# Designing a minibinder for a gamma-glutamyl-gamma-aminobutyrate hydrolase

The target is gamma-glutamyl-gamma-aminobutyrate hydrolase from Spirochaetota.

Target sequence: MKPRIGISTFFDNQGRSDYSAVNRNYVDSVLRGGGLPCPIPVCSDLALAAAYVEAVDGLLLSGGKDIEPAFYNEEPALGLGSIDAERDAWELALFAQAAKAGIPVFGICRGHQLINVAMGGSLVQDLVQTSPEDEVMALPHYPKDFPMDRLYHHIKIDEGSLLRDIFGKARLRVNSFHHQAVKVLAPGLKATAAAPDGVIEGYESIDASRFILGVQFHPEALTAKFPEFIPLFRAFIEACGQSA

Starting binder sequence: MPGLDYELLDMARETVRQMADFLERYVDRSLERGVPPEDIFSPSNPSAVRFMKAQARADAWLADLLADVAESARQ

Predicted structure:
């Protein structure tokens, strides 16, 4: 049976109605990886998180808006974008229940940042405000007119990491579509990939018995055009089948 | 050449291009600010110290990347 992959969603206001929505790329990439996509709505009753975690074999935390700085003990700083604190609180509850249940978790872009915050880390609130113009390899991590399916910069992937096992390469070209990044990495995580300017592009749990994986780039936008990103979803989905 | 990874080599070429562009920007900015030519790369100039530190980080990244090119060529 296909592992059930819970995919976090957001409310998309369409003027007359709010829609529970998720970018189709996540759905399609879960299908390409061999999983059953199961969108999870944002709920204001945080007690429901345990039930949703029981209903799935793994949790995929999708991209989105900036994370409310209060969740990592900071005040809003210059350059902070739009936030959705209801979604933040809900996904923190989902992650807490997923970690307690021991099911695999995969975070993409915002989801990568949210896991870090959930585990005690912090974020750079705006890379534009913190990136020095005197750095050779400073990257605009949110290029204005790039489509999401365009490879943009390369990353280095550490030996012995899950990402290295998945991609089989020390270097990989990825897309980039973010202005926040990990600042202090949570103590339960280890960085396993970086961009040339030092931005953390991937991490995993220090506990090898736990599948917790985060990537800062958007592999879901790449699986249709670049099949070499499908193994990333396959590895996550296979871990979901084993832990059940 | 058999075993040469042209994707990795292209990444290395990009890095070299970025280093060249950074040198040009640094010199141009220094001249715009009126820094005397003899001071542009002086160790007593704080901007020169920051420039050399940034170049050292880029050199290390390039060296590591070229080691990967060499390793892939042994395949």
């Amino acid at each position: 049976m296909k592992p059930r992959i819970g995919i976090s969603t957001f409310f998309d206001n369409q003027g007359r109605s709010d829609y529970s929505a998720v970018n189709r790329n996540y759905v399609d990439s879960v299908l390409r990886g061999g999983g059953l996509p199961c969108p999870i709505p944002v709920c204001s009753d945080l007690a429901l998180a345990a039930a949703y975690v029981e209903a799935v074999d793994g949790l995929l935390l999708s991209g989105g808006k900036d994370i409310e700085p209060a969740f990592y003990n900071e005040e809003p700083a210059l350059g902070l974008g739009s936030i959705d604190a209801e979604r933040d609180a809900w996904e923190l509850a989902l992650f807490a229940q997923a970690a307690k249940a021991g099911i695999p978790v995969f975070g993409i872009c915002r989801g990568h940042q949210l896991i870090n915050v959930a585990m005690g880390g912090s974020l750079v609130q705006d890379l534009v405000q913190t990136s020095p113009e005197d750095e050779v390899m400073a990257l605009p991590h949110y290029p204005k007119d790039f489509p999401m399916d365009r490879l943009y910069h390369h990353i280095k992937i550490d030996e012995g990491s899950l990402l290295r096992d998945i991609f089989g390469k020390a270097r990989l070209r990825v897309n980039s579509f973010h202005h926040q990044a990990v600042k202090v990495l949570a103590p339960g995580l280890k960085a396993t990939a970086a961009a040339p300017d030092g931005v953390i592009e991937g991490y995993e749990s220090i506990d090898a018995s736990r599948f917790i994986l985060g990537v800062q780039f958007h592999p879901e936008a790449l699986t249709a055009k670049f099949p070499e990103f499908i193994p990333l979803f396959r590895a996550f989905i296979e871990a979901c089948g084993q832990s059940a | 050449m058999p075993g040469l990874d042209y994707e990795l080599l292209d990444m290395a070429r990009e890095t070299v291009r970025q280093m060249a562009d950074f040198l040009e920007r640094y010199v141009d900015r220094s001249l715009e600010r009126g820094v005397p030519p003899e001071d542009i790369f002086s160790p007593s100039n704080p901007s020169a110290v920051r420039f050399m530190k940034a170049q050292a980080r880029a050199d290390a990244w390039l060296a590591d990347l070229l080691a990967d090119v060499a390793e892939s060529a042994r395949q």

All structures and binding outcomes here are computed estimates, and none has been measured.

## W to Y at position 61

Q: Would changing the binder's W to Y at position 61, in helix 2, make a stronger or a weaker candidate?

A: Neither; the two are predicted to be equivalent. W61 packs against the target's M137, H154, K156, A195 and P196 and hydrogen-bonds to H154. In a shifted pose, Y61 loses M137 but adds hydrogen bonds to target R171 and the K156 backbone, perhaps compensating for its smaller ring. W61 stays.

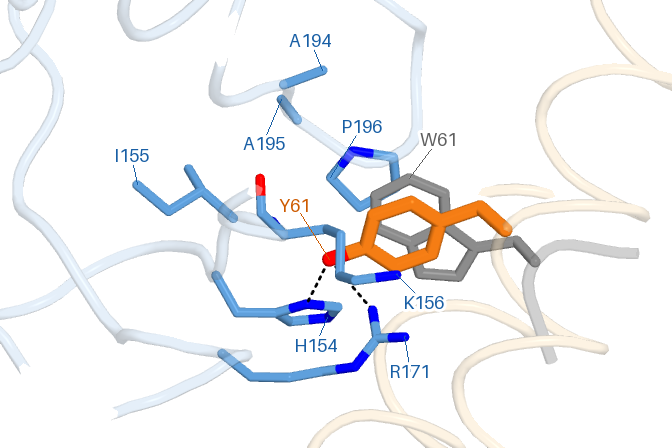
W to Y at position 61 near target H154, K156, R171 and P196, with the old side chain gray, the new one orange and target residues blue. Throughout, dashed lines are the polar contacts of just the one model drawn; the discussion ignores those that don't recur across predictions.

## M to I at position 11

Q: Suppose helix 1 had M to I at position 11. Would the binder be poorer?

A: Yes, poorer binding is predicted. M11 lies against the target's strand residues H154, R171 and R173. Branched isoleucine may fit there less well than flexible methionine, though the variant has no reliable pose to check. M11 stays.

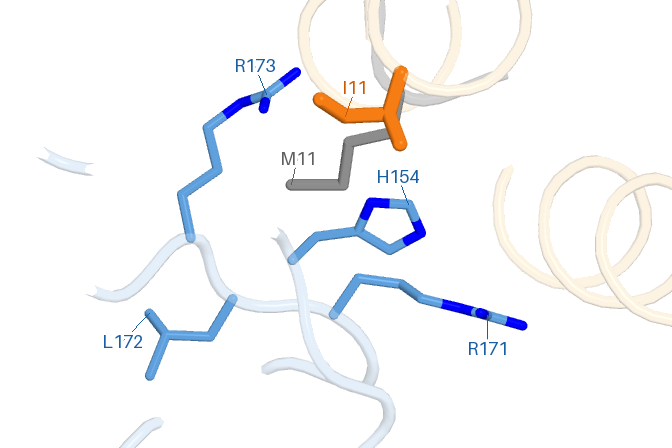
M to I at position 11, overlaid on the earlier pose, near target H154, R171 and R173.

## E to K at position 7, D to N at 10, F to L at 22

Q: Do E to K at position 7, D to N at 10 and F to L at 22, all in helix 1, improve affinity over the best design so far?

A: No, computed affinity is poorer. Beforehand, E7 grazes the target's K169 and R173, D10 forms a salt bridge with R173, and F22 rests on target D134, E135 and V136. Losing negative charge near R173 could hurt, as could losing the ring, but the new pose is uncertain and the effects cannot be separated. None is kept.

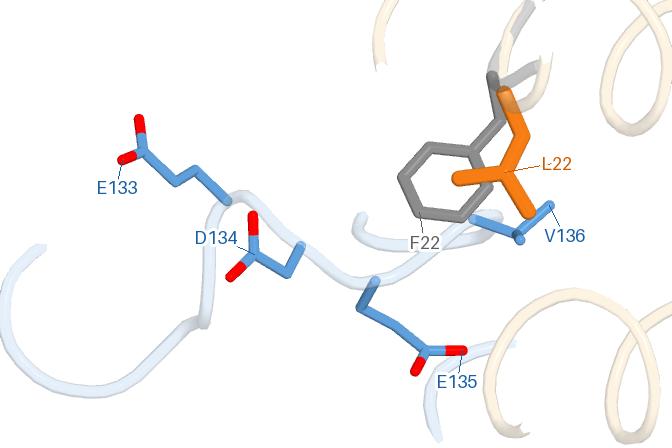
F to L at position 22, overlaid on the earlier pose, near target D134, E135 and V136.

## L to Y at position 65

Q: Is L to Y at position 65, in helix 2, tolerated without loss of affinity?

A: No, the predicted loss is large. L65 packs against the target's R171, which also pairs with binder D64 and D68. A bulky tyrosine might crowd this cluster, although no dependable pose emerges. L65 stays.

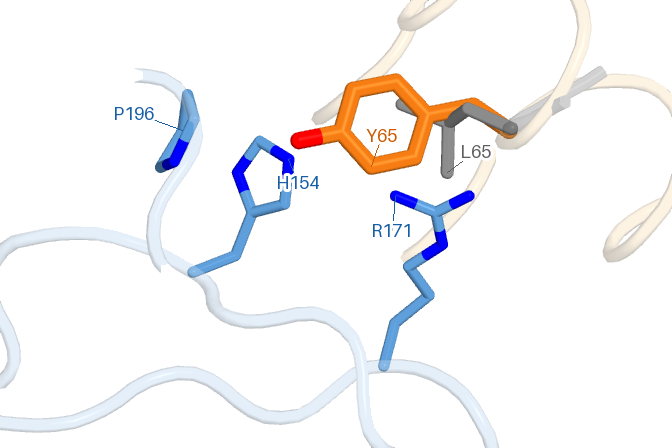
L to Y at position 65, overlaid on the earlier pose, near target H154, R171 and P196.

## R to K at position 25, R to T at 50, A to L at 58

Q: Would R to K at position 25 in helix 1, with R to T at 50 and A to L at 58 in helix 2, make a stronger or a weaker candidate?

A: Stronger, the prediction suggests. The pose shifts. K25 loses the arginine's faint contact with target E135 and V136, and T50 exchanges a salt bridge with target D134 for a light touch on M137. Where A58 met target V136 and M137, L58 meets P196. Binder F22 moves onto target M137 and A138.

Better nonpolar packing may outweigh the lost charge pairing, but no single change can be credited. All three carry forward.

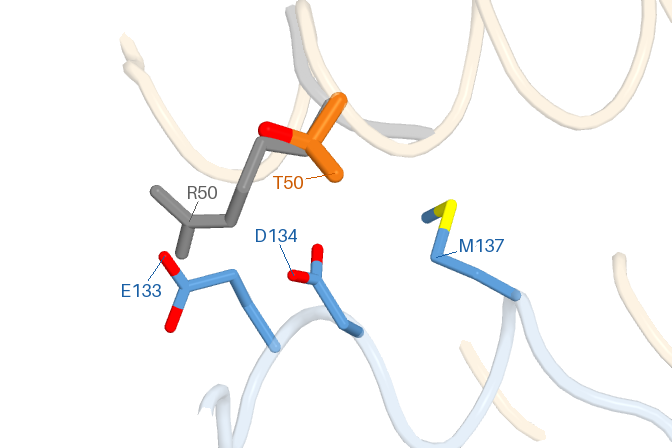
R to T at position 50, with the old binder overlaid on the new pose, near target E133, D134 and M137.

## D to E at position 28, R to E at 29, D to E at 68

Q: Suppose the binder had D to E at position 28, R to E at 29 and D to E at 68. Would it bind more poorly?

A: No, it is modelled as about equally good. In helix 1, position 28 makes no lasting contact either way, while E29 loses the arginine's salt bridge to target E135. In helix 2, E68 preserves the salt bridge to target R171 and adds packing, so either acid seems to serve. The changes are not adopted.

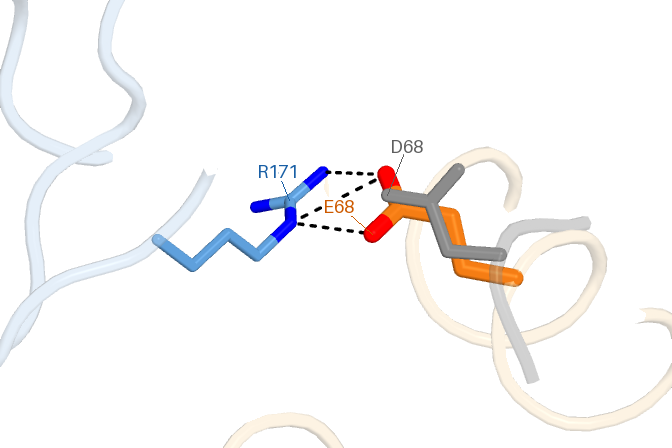
D to E at position 68 beside target R171.

## S to A at position 47

Q: Does S to A at position 47, in helix 2, give better affinity than the best design so far?

A: No, predicted affinity is about equal. S47 has no consistent target contact here, and A47 only brushes the target's P132 and E133, so removing the hydroxyl probably costs little. S47 stays.

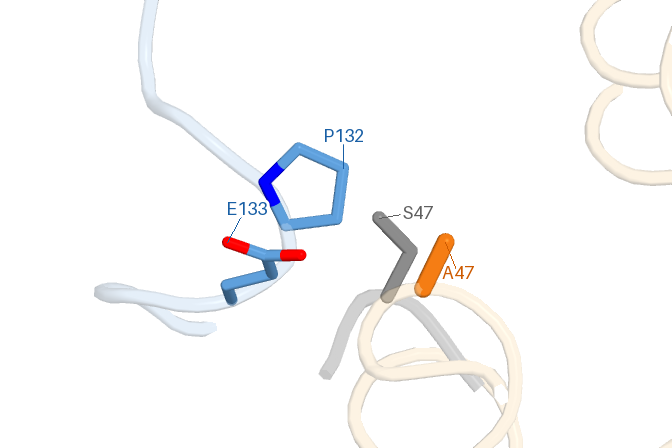
S to A at position 47 near target P132 and E133.

## Q to L at position 18

Q: Is Q to L at position 18, in helix 1, tolerated without loss of affinity?

A: Yes, and predicted affinity even improves greatly. Q18 packs against the target's L139, whereas L18 reaches both L139 and P196. These nonpolar residues on separate loops probably suit a hydrocarbon side chain better than a polar amide. Binder F22 also gains contact with target D197, and binder R33 pairs with target E135. L18 carries forward.

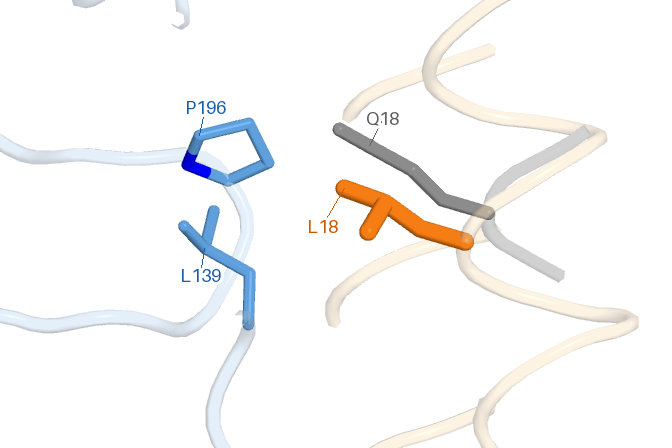
Q to L at position 18 beside target L139 and P196.

## D to E at position 10, F to I at 22, S to W at 47

Q: Would D to E at position 10, F to I at 22 and S to W at 47 make a stronger or a weaker candidate?

A: Much weaker, by prediction. E10 loses the salt bridge to target R173. F22 covers target M137, A138, L139 and D197, while I22 scarcely reaches V136 and M137. W47 rests on target E133, giving up the hydrogen bond that S47 by now makes to E135. Any of these losses could contribute, and all three changes are dropped.

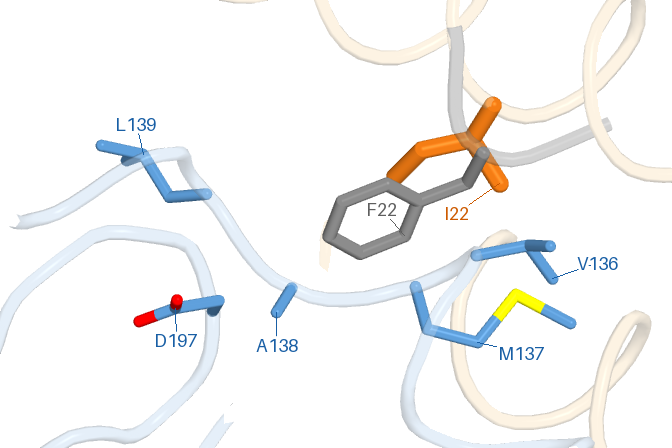
F to I at position 22 near target V136, M137, A138, L139 and D197.

## R to E at position 29, R to I at 57, L to A at 58

Q: Suppose R to E at position 29, R to I at 57 and L to A at 58 were present. Would the binder be poorer?

A: Yes, it is expected to bind far more poorly. E29 loses the salt bridge to target E135. In helix 2, I57 still touches target D197 but loses the arginine's hydrogen bond to its backbone and the packing on G198. A58 hardly reaches target P196.

Since E29 appeared earlier in a neutral combination, the helix 2 changes are likelier causes, though this is unproven. None is kept.

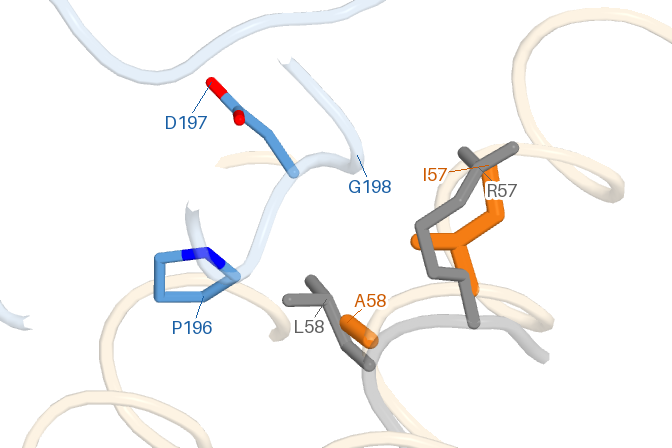
R to I at position 57 and L to A at 58 near target P196, D197 and G198.

## F to R at position 22

Q: Does F to R at position 22 give better affinity than the best design so far?

A: No, computed affinity is far poorer. Of the phenylalanine's target partners, M137, A138, L139 and D197, arginine retains only M137. Binder R29 and S47 also lose their bonds to target E135. This largely nonpolar patch seems to favor a broad ring over a flexible, charged chain. F22 stays.

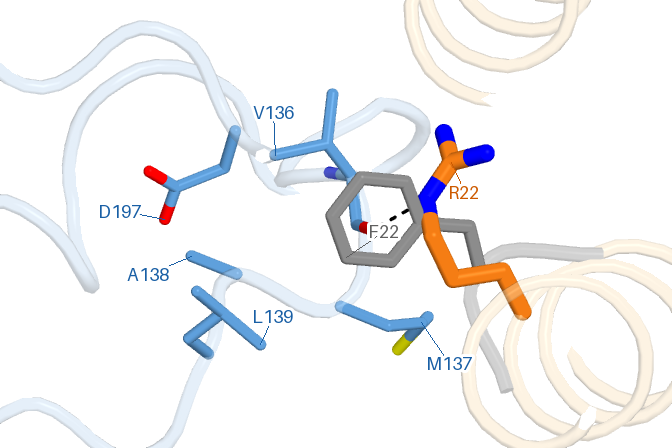
F to R at position 22 near target M137, A138, L139 and D197.

## R to F at position 57

Q: Is R to F at position 57 tolerated without loss of affinity?

A: No, predicted affinity falls sharply. R57 lies along the target's D197 and G198 and hydrogen-bonds to the D197 backbone. Phenylalanine, like isoleucine earlier, cannot make that bond. This is a plausible cause, although the variant's pose is too uncertain to confirm it. R57 stays.

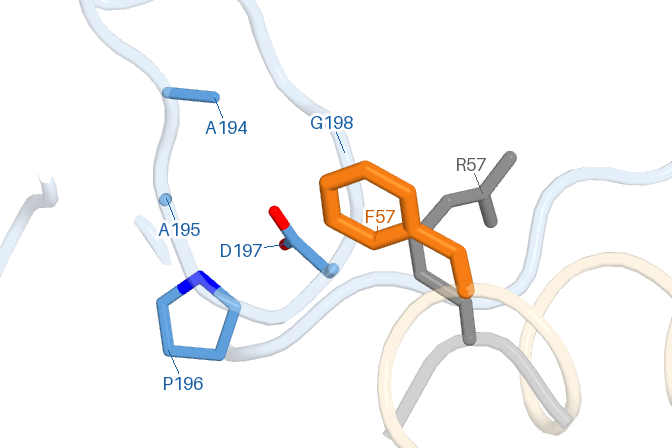
R to F at position 57, overlaid on the earlier pose, near target P196, D197 and G198.

## L to I at position 18

Q: Would L to I at position 18 make a stronger or a weaker candidate?

A: Neither; they seem equivalent in the prediction. Both side chains pack against the target's L139 and P196, suggesting that nonpolar bulk matters more here than exact branching. L18 stays.

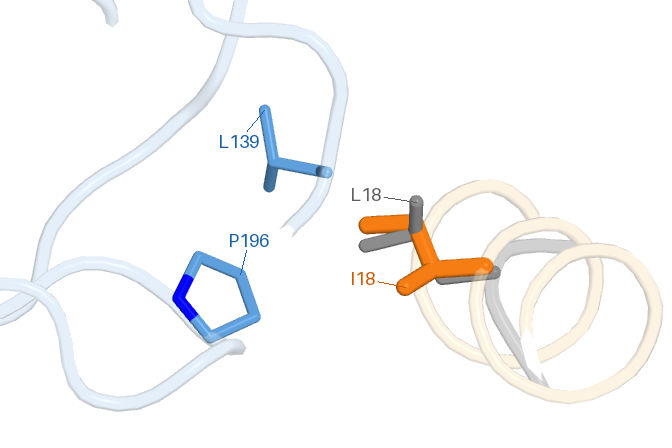
L to I at position 18 beside target L139 and P196.

## T to R at position 50

Q: Suppose T to R at position 50 restored the starting residue. Would the binder be poorer?

A: Yes, the modelled binding is poorer. T50 lightly touches target E135 and M137. R50 packs on M137 without recovering its old salt bridge to D134. Binder R33 switches from target E135 to E133, and binder F22 loses target D197, so the longer side chain may disturb how the loops sit. T50 stays.

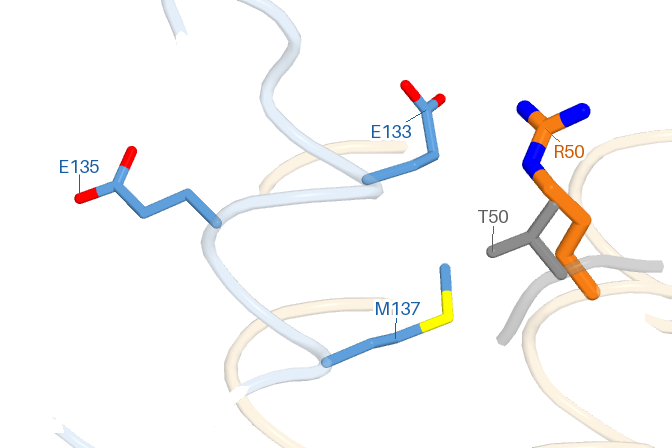
T to R at position 50 near target E133, E135 and M137.

## Y to V at position 26

Q: Does Y to V at position 26, in helix 1, give better affinity than the best design so far?

A: Yes, better affinity is predicted. Y26 only skims target E135 and M137, and V26 only M137, so direct contacts do not explain the gain. The smaller residue may let the loop settle closer: binder R29 trades packing on target E135 for a hydrogen bond to the V136 backbone, and binder R33 and P46 reach target P132. V26 carries forward.

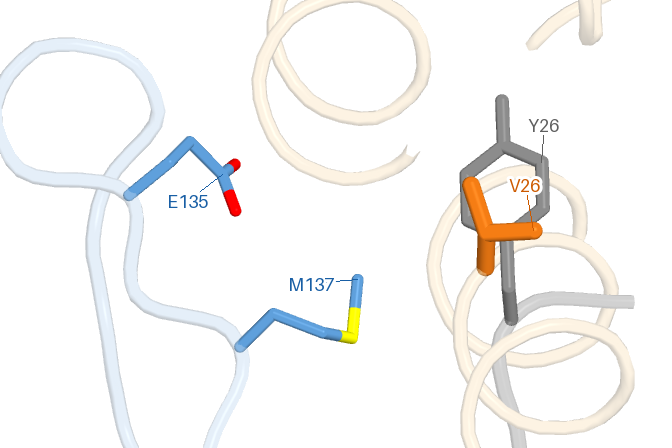
Y to V at position 26 near target E135 and M137.

## F to P at position 22

Q: Is F to P at position 22 tolerated without loss of affinity?

A: No, much of the predicted affinity is lost. P22 touches target V136 and M137 but gives up A138 and D197. Binder K25, R29 and R33 all lose hydrogen bonds to the target's backbone. Proline lacks the aromatic surface and may also distort helix 1. F22 stays.

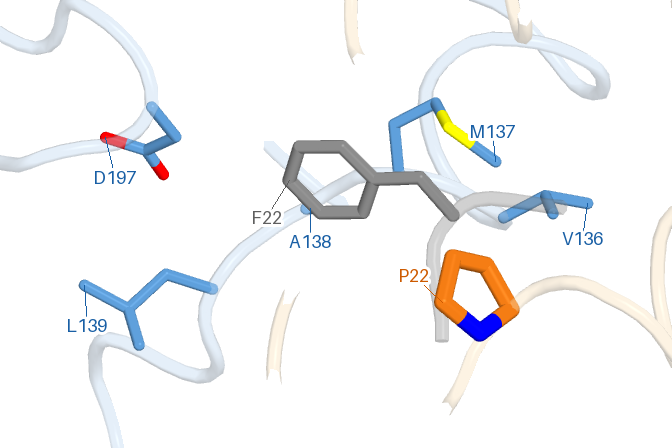
F to P at position 22 near target V136, M137, A138 and D197.

## What this target wants from a binder

The best design overall carries Q to L at position 18, R to K at 25, Y to V at 26, R to T at 50 and A to L at 58. It is predicted to bind far better than the start, with a confidently modelled interface.

Final binder sequence: MPGLDYELLDMARETVRLMADFLEKVVDRSLERGVPPEDIFSPSNPSAVTFMKAQARLDAWLADLLADVAESARQ

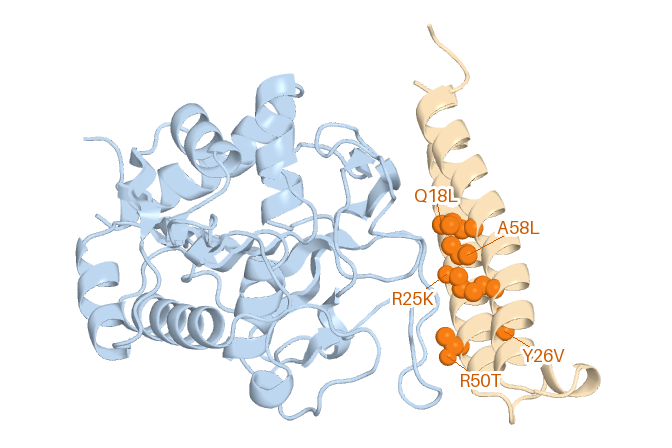
The final complex, with the target pale blue, the binder pale orange and side chains that differ from the start as orange spheres.

Against the target's loops, the predictions favor a nonpolar center on the binder: L or I at 18 for L139 and P196, F at 22 for M137 and A138, and L at 58 for P196, though L58 is never tested alone. Around it, they favor R57 for the target's D197 backbone and modest side chains at 26 and 50. Binder R29, R33 and S47 engage target E135, although designs lacking R29 or S47 fare about as well at an earlier stage.

Against the target's strands, the predictions favor M11, L65 and an aromatic hydrogen-bond donor, W or Y, at 61. Acidic binder residues complement the positive charge there, with D10 and E14 meeting target R173, D64 meeting K156 and R171, and D or E at 68 meeting R171.

The predictions argue against replacing the binder's F22 or R57, and against I at 11, Y at 65 or R at 50.